The starting design is a 63-residue minibinder, a loop followed by helices, lying against a VapC family toxin of a type II toxin-antitoxin system from the TACK group. Every structure and binding effect described here is computed, and none is an experimental measurement.

Target: MGGYQKIFVDTSIIVDVDRGKQEVIELCKKLTSTNSAFISTVSVSEILTGSYLRRDYKTSVRKAEKVLSQFCWVPLDGEVAKLVAELNAYLISKGQPIEYQDVAIAACFLLERCDVLLTENKAHFERIPHLKNKVMTPLEFTQKT

Starting binder: MKRYPLATKAMKRATRRKVLAELELEAAEESGGEGSPERAEILKEIIEAIEEGLDAEERRRAQ

The binder's opening loop rests on target Lys6, Phe38, Cys72 and Glu112. Its first helix runs from target Asp77 past Glu86 to His130 and Lys94, while its second gathers acidic side chains around target Arg113. Each variant mutates the current lead, initially this design, and is compared with it.

What happens with Ala7→Gly, Arg16→Phe, Leu23→Ile and Glu26→Asp?

Prediction: The variant underperforms in silico. Phe16 still packs against the target but cannot form arginine's salt bridges to target Glu79 and Glu86. Ile23 keeps target Pro129 while losing Tyr90 and His130. Either loss could outweigh Asp26's new hydrogen bond to target His130.

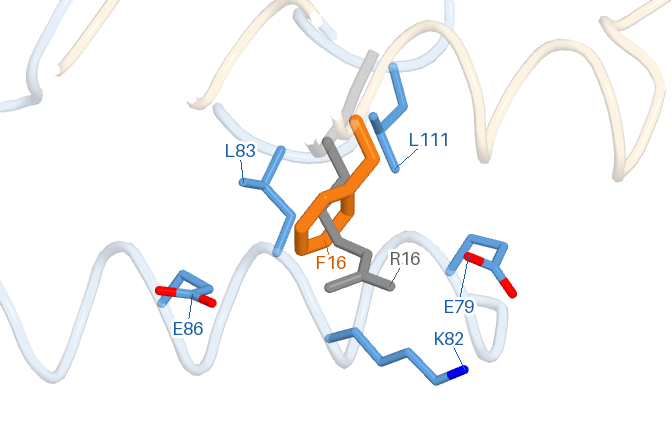
Arg16→Phe near target Glu79, Lys82, Leu83 and Glu86, with the old side chain gray, the new one orange and target residues blue. These views use one predicted model apiece and draw its polar contacts as dashes; some don't hold up in repeat predictions, and the text doesn't count them.

How do Leu6→Phe and Arg13→Phe fare?

Prediction: The modelled interface deteriorates. In the loop, Phe6 trades target Phe38 for Trp73, suggesting that the ring sits differently from leucine. Phe13 still touches target Glu79, but removes a positive charge beside that acid.

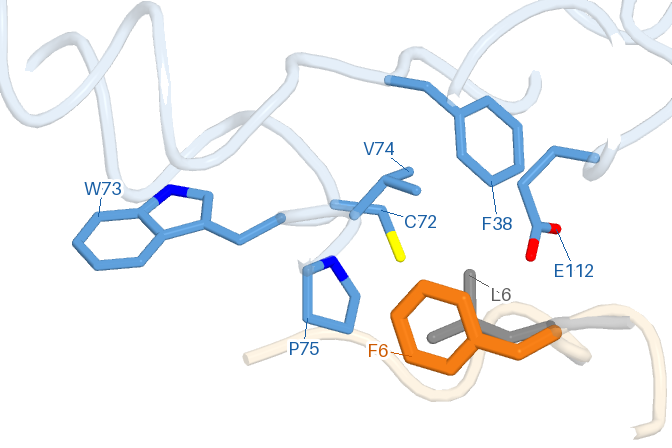
Leu6→Phe among target Phe38, Cys72, Trp73 and Glu112.

What about Lys2→His, Lys18→Asp, Glu30→Arg and Glu51→Gln?

Prediction: This variant underperforms badly in silico, and its position on the target becomes uncertain. Glu30 and Glu51 form salt bridges to target Lys94 and Arg113 in the lead. Reversing one charge and neutralizing the other may cost more than is gained by removing Lys18's positive charge near target Arg113.

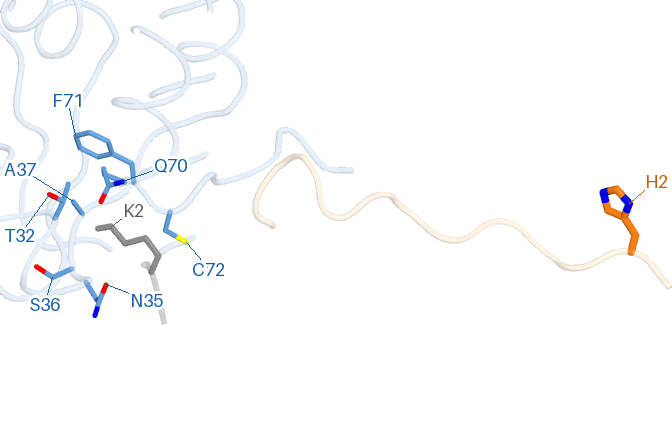
Lys2→His near target Asn35 and Ser36, with the variant laid onto the earlier pose.

Where do Lys2→Glu, Leu20→Arg, Leu54→Tyr and Asp55→Glu take the design?

Prediction: The modelled interface holds about level. Arg20 turns a packing contact with target Glu86 into a salt bridge, and Tyr54 rests against target Arg113 as leucine does. Binder positions 55 and 58 both lose their bridges to that arginine, so gains and losses may cancel.

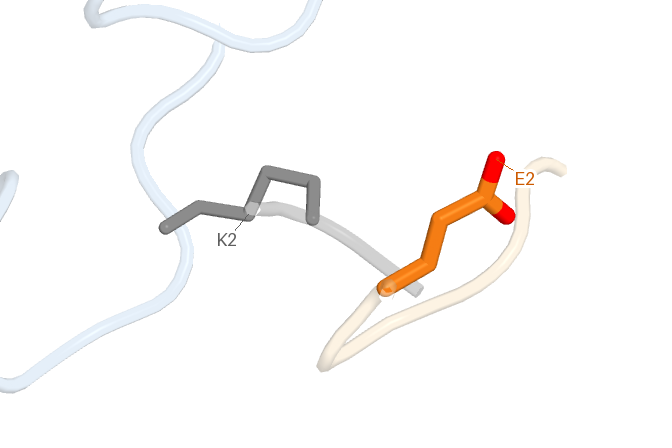
Lys2→Glu, with the old binder laid onto the new pose and no target residue close enough to draw.

What follows from Leu6→Trp and Leu20→Asn?

Prediction: In silico, the pair underperforms. Trp6 reaches target Trp73 but gives up Phe38 and Glu112, perhaps because it is too bulky for leucine's place. Asn20 adds a hydrogen bond to target Glu86, while binder Arg16 stops packing there.

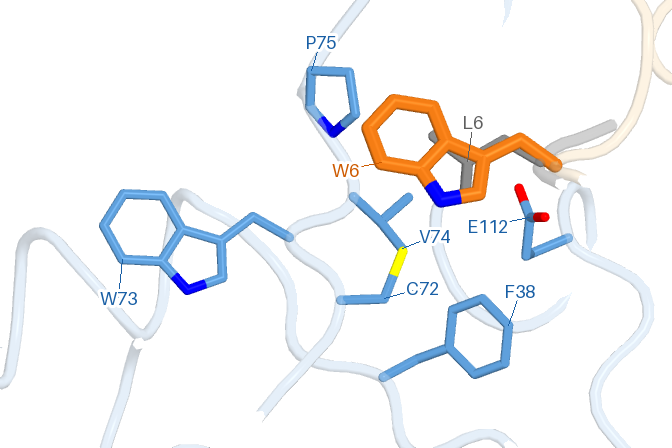
Leu6→Trp near target Phe38, Cys72, Trp73 and Glu112.

How does the interface respond to Lys2→Ser and Lys12→His?

Prediction: It deteriorates in the model, despite new hydrogen bonds from Ser2 to target Ser36 and from His12 to target Glu112. Histidine is shorter than lysine and mostly uncharged, and the loss of the salt bridge to target Asp77 is a likely cost.

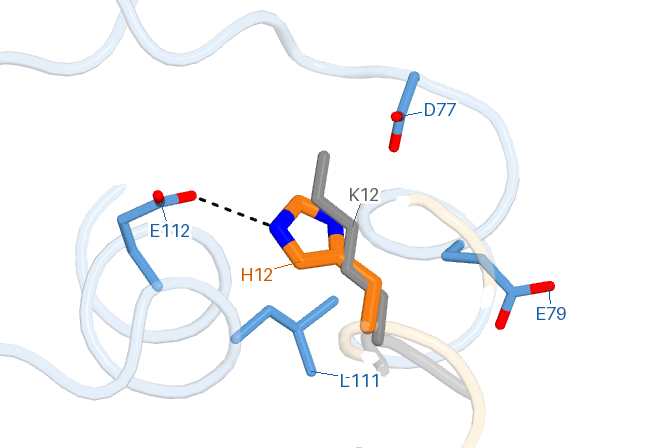
Lys12→His among target Asp77, Glu79, Leu111 and Glu112.

What do Lys2→Ser, Leu6→His, Arg13→Asn and Glu58→His do together?

Prediction: The modelled interface deteriorates sharply. His6 keeps leucine's neighbours but brings a polar ring against target Phe38 and Cys72. Asn13 hydrogen-bonds to target Glu79 without arginine's charge, and His58 lets go of target Arg113. The blame may be shared.

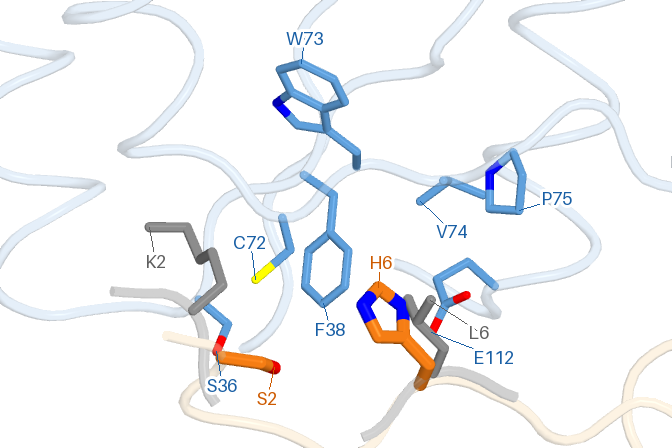
Leu6→His and Lys2→Ser near target Ser36, Phe38, Cys72 and Glu112.

What comes of Lys2→Asn, Arg3→Glu, Lys12→Val and Val19→Met?

Prediction: The variant underperforms by a wide margin in silico. The binder shifts, and Met19 exchanges target Leu83 for Leu110. Val12 preserves packing on target Glu79 and Leu111 but cannot pair with Asp77, again suggesting that lysine's charge matters.

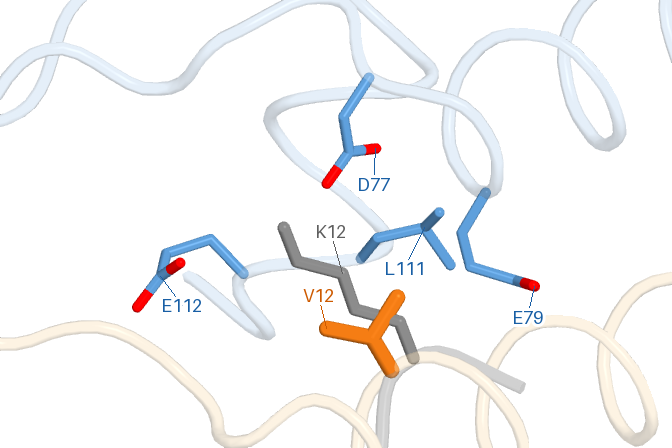
Lys12→Val among target Asp77, Glu79 and Leu111.

What is the effect of Tyr4→Asp and Leu20→Lys?

Prediction: Little changes in silico. Asp4 loses tyrosine's packing on target Lys6 and Phe38, but binder Pro5 settles against Phe38 and Cys72, possibly compensating. Lys20 only grazes target Glu86, despite their opposite charges.

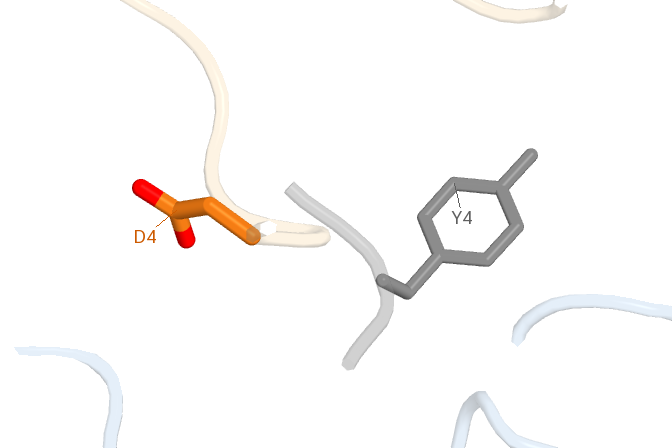
Tyr4→Asp, with the old binder laid onto the new pose and no target residue within drawing range.

And Lys2→Tyr with Glu58→Asp?

Prediction: The variant performs much like the current lead in silico. Position 2 only brushes the target with either side chain. The shorter Asp58 loses packing on target Arg113 but keeps the salt bridge.

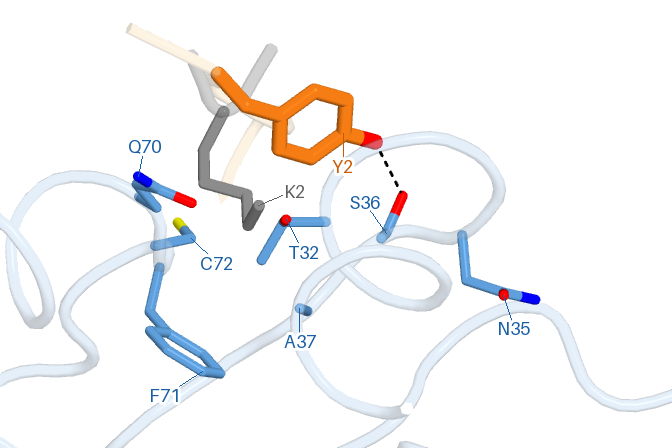
Lys2→Tyr near target Asn35 and Ser36.

How do Lys12→Ala, Glu26→Asp, Glu30→Met and Asp55→Ser play out?

Prediction: Together they underperform in silico. Asp26 stays against target Pro129, but the other mutations remove salt bridges to target Asp77, Lys94 and Arg113. Lost charge pairing is a plausible cause, though no single bridge is isolated.

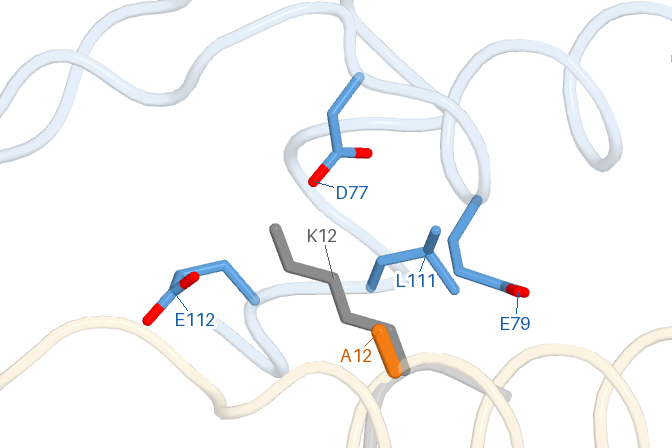
Lys12→Ala near target Asp77, Glu79 and Leu111.

What do Thr15→Phe and Val19→His bring?

Prediction: The modelled interface deteriorates. Phe15 reaches target Leu83 and Leu110 while leaving Arg113. His19 hydrogen-bonds to target His130, but binder Leu23 loses its contact there. The larger side chains may crowd this face of the helix.

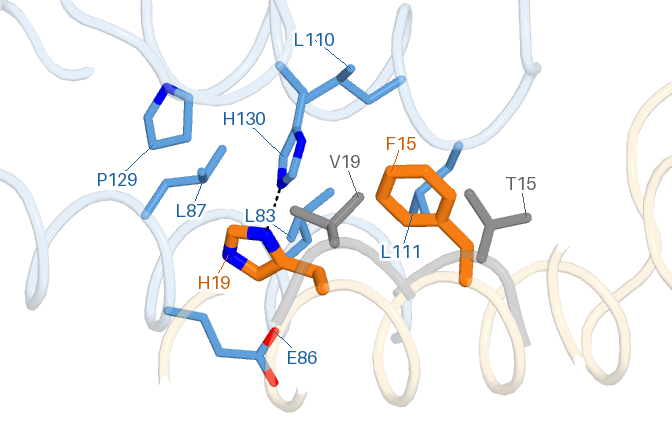
Val19→His and Thr15→Phe near target Leu83, Leu110, Leu111 and His130.

What happens with Ala7→Gln and Glu22→Asp?

Prediction: The result is roughly a tie in silico. Gln7 keeps the backbone hydrogen bond to target Glu112 and adds packing, while Asp22 preserves the bond to target His130. The pose shifts: the binder's tip gains backbone bonds to target Ser69, but packing on target Phe38 and Glu86 is reduced.

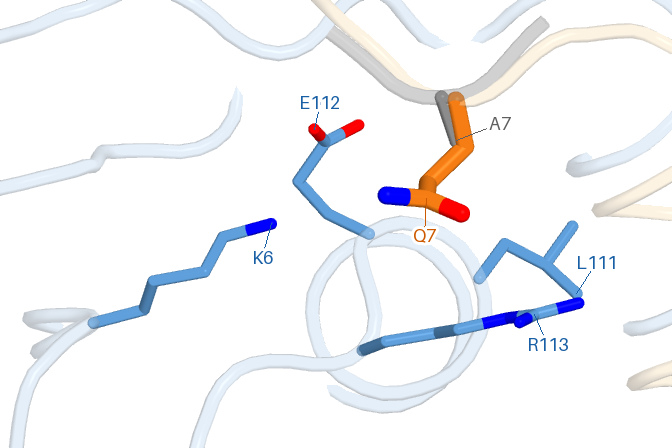
Ala7→Gln near target Leu111, Glu112 and Arg113.

How about Val19→Ala and Leu20→Phe?

Prediction: The variant outperforms in silico and becomes the current lead. Ala19 gives up target Leu83 but retains its backbone hydrogen bond to His130. Phe20 takes over leucine's packing on target Glu86, and binder Glu26 gains a hydrogen bond to target Tyr90. A small residue beside a broad ring may seat the helix better, though neither is tested alone here.

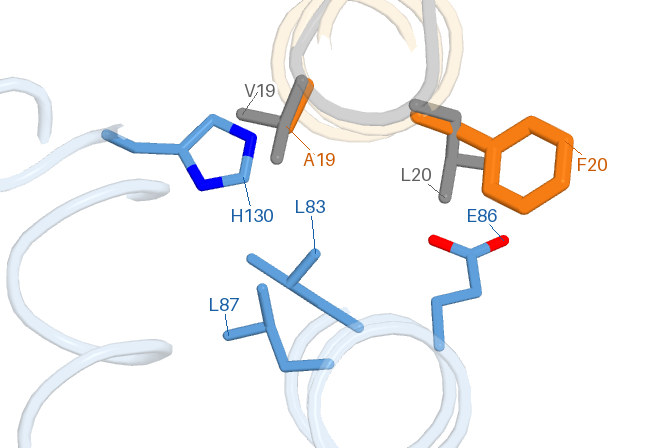
Val19→Ala and Leu20→Phe near target Leu83, Glu86, Leu87 and His130.

What results from Ala27→Asn and Glu48→Ala?

Prediction: The modelled interface deteriorates severely, leaving no reliable placement for the binder. Neither position, in the first and second helix respectively, steadily touches the target in the lead, so contacts do not explain the drop.

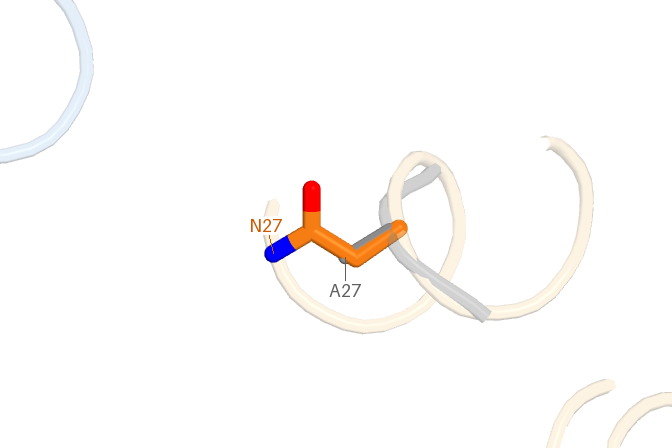
Ala27→Asn, with the variant laid onto the earlier pose and no target residue near enough to draw.

Where do Lys2→Arg, Tyr4→Arg, Glu26→Ile and Ala27→Asn leave things?

Prediction: The modelled interface improves, and all four mutations enter the current lead. Asn27 gains a hydrogen bond to target Lys94, so asparagine can be accommodated here. Ile26 exchanges contact with target Tyr90 for nonpolar packing on Pro129. Arg4 stays against target Lys6 but loses tyrosine's bond to Gln5, and Arg2 makes no lasting contact. The helix mutations offer the readiest explanation, but the credit cannot be divided.

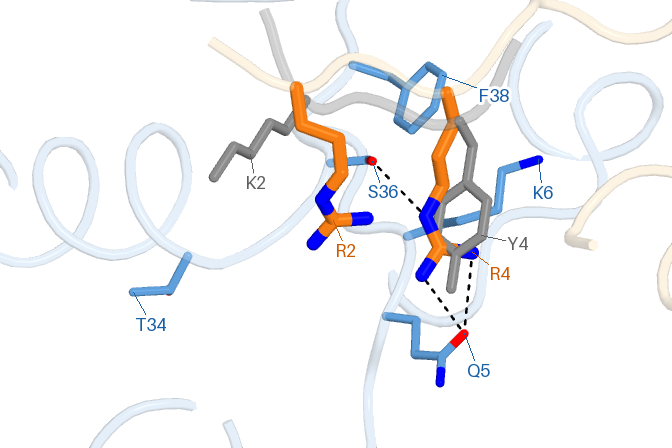
Tyr4→Arg and Lys2→Arg near target Gln5, Lys6, Ser36 and Phe38.

What if Arg2→Lys, Arg4→Tyr, Phe20→Leu and Ile26→Glu are combined?

Prediction: These reversions underperform in silico. Positions 4, 20 and 26 still touch target Lys6, Glu86 and Pro129, so the contacts say little about why. With Ala19 and Asn27 untouched, at least one of the replaced side chains appears to contribute.

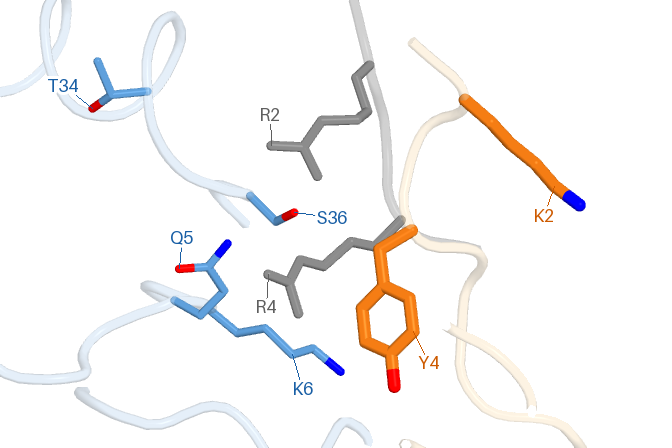
Arg4→Tyr and Arg2→Lys near target Gln5, Lys6 and Ser36.

How do Pro5→Glu and Glu58→Asp compare?

Prediction: The modelled interface is essentially unchanged in quality, and the lead stays. Glu5 loses only proline's faint touch on target Glu112. Asp58 again keeps the salt bridge to target Arg113, suggesting that either acid serves.

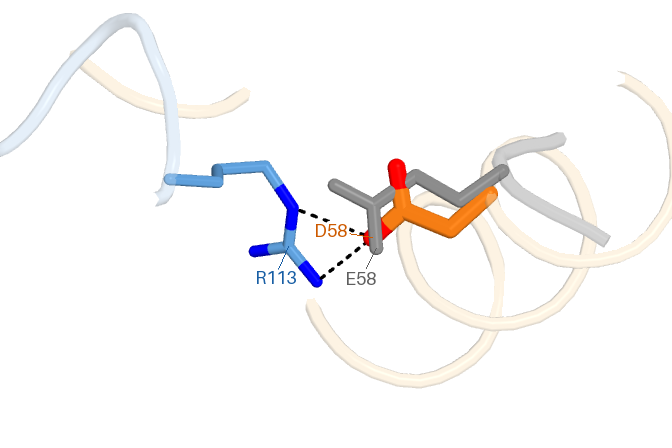
Glu58→Asp beside target Arg113.

The best design overall carries Lys2→Arg, Tyr4→Arg, Val19→Ala, Leu20→Phe, Glu26→Ile and Ala27→Asn. It outperforms the start in silico, with a confidently predicted interface.

Final binder: MRRRPLATKAMKRATRRKAFAELELINAEESGGEGSPERAEILKEIIEAIEEGLDAEERRRAQ

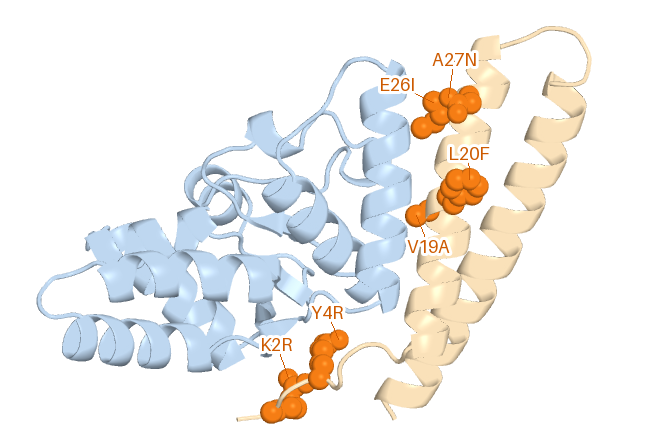
The final complex, with the target pale blue, the binder pale orange and side chains that differ from the start as orange spheres.

The predictions favor a binder whose charges complement this target: Lys12 facing target Asp77, Arg16 facing Glu79 and Glu86, Glu30 facing Lys94, and second-helix acids around Arg113. Between these, they favor Leu6 against target Phe38 and Cys72, and Leu23 against Tyr90, Pro129 and His130. A small Ala19 at target His130 works with an aromatic Phe20 over Glu86, as does a nonpolar Ile26 on Pro129 with a polar Asn27 reaching Lys94. Since mutations come in groups, these preferences are inferences.

Binder positions 4 and 5 look tolerant, as does swapping glutamate for aspartate at 22 or 58. The predictions argue against rings at position 6, added bulk at 15 and 19, and removing the charges at 12, 16 or 30, even when the replacement offers fresh packing or a new hydrogen bond.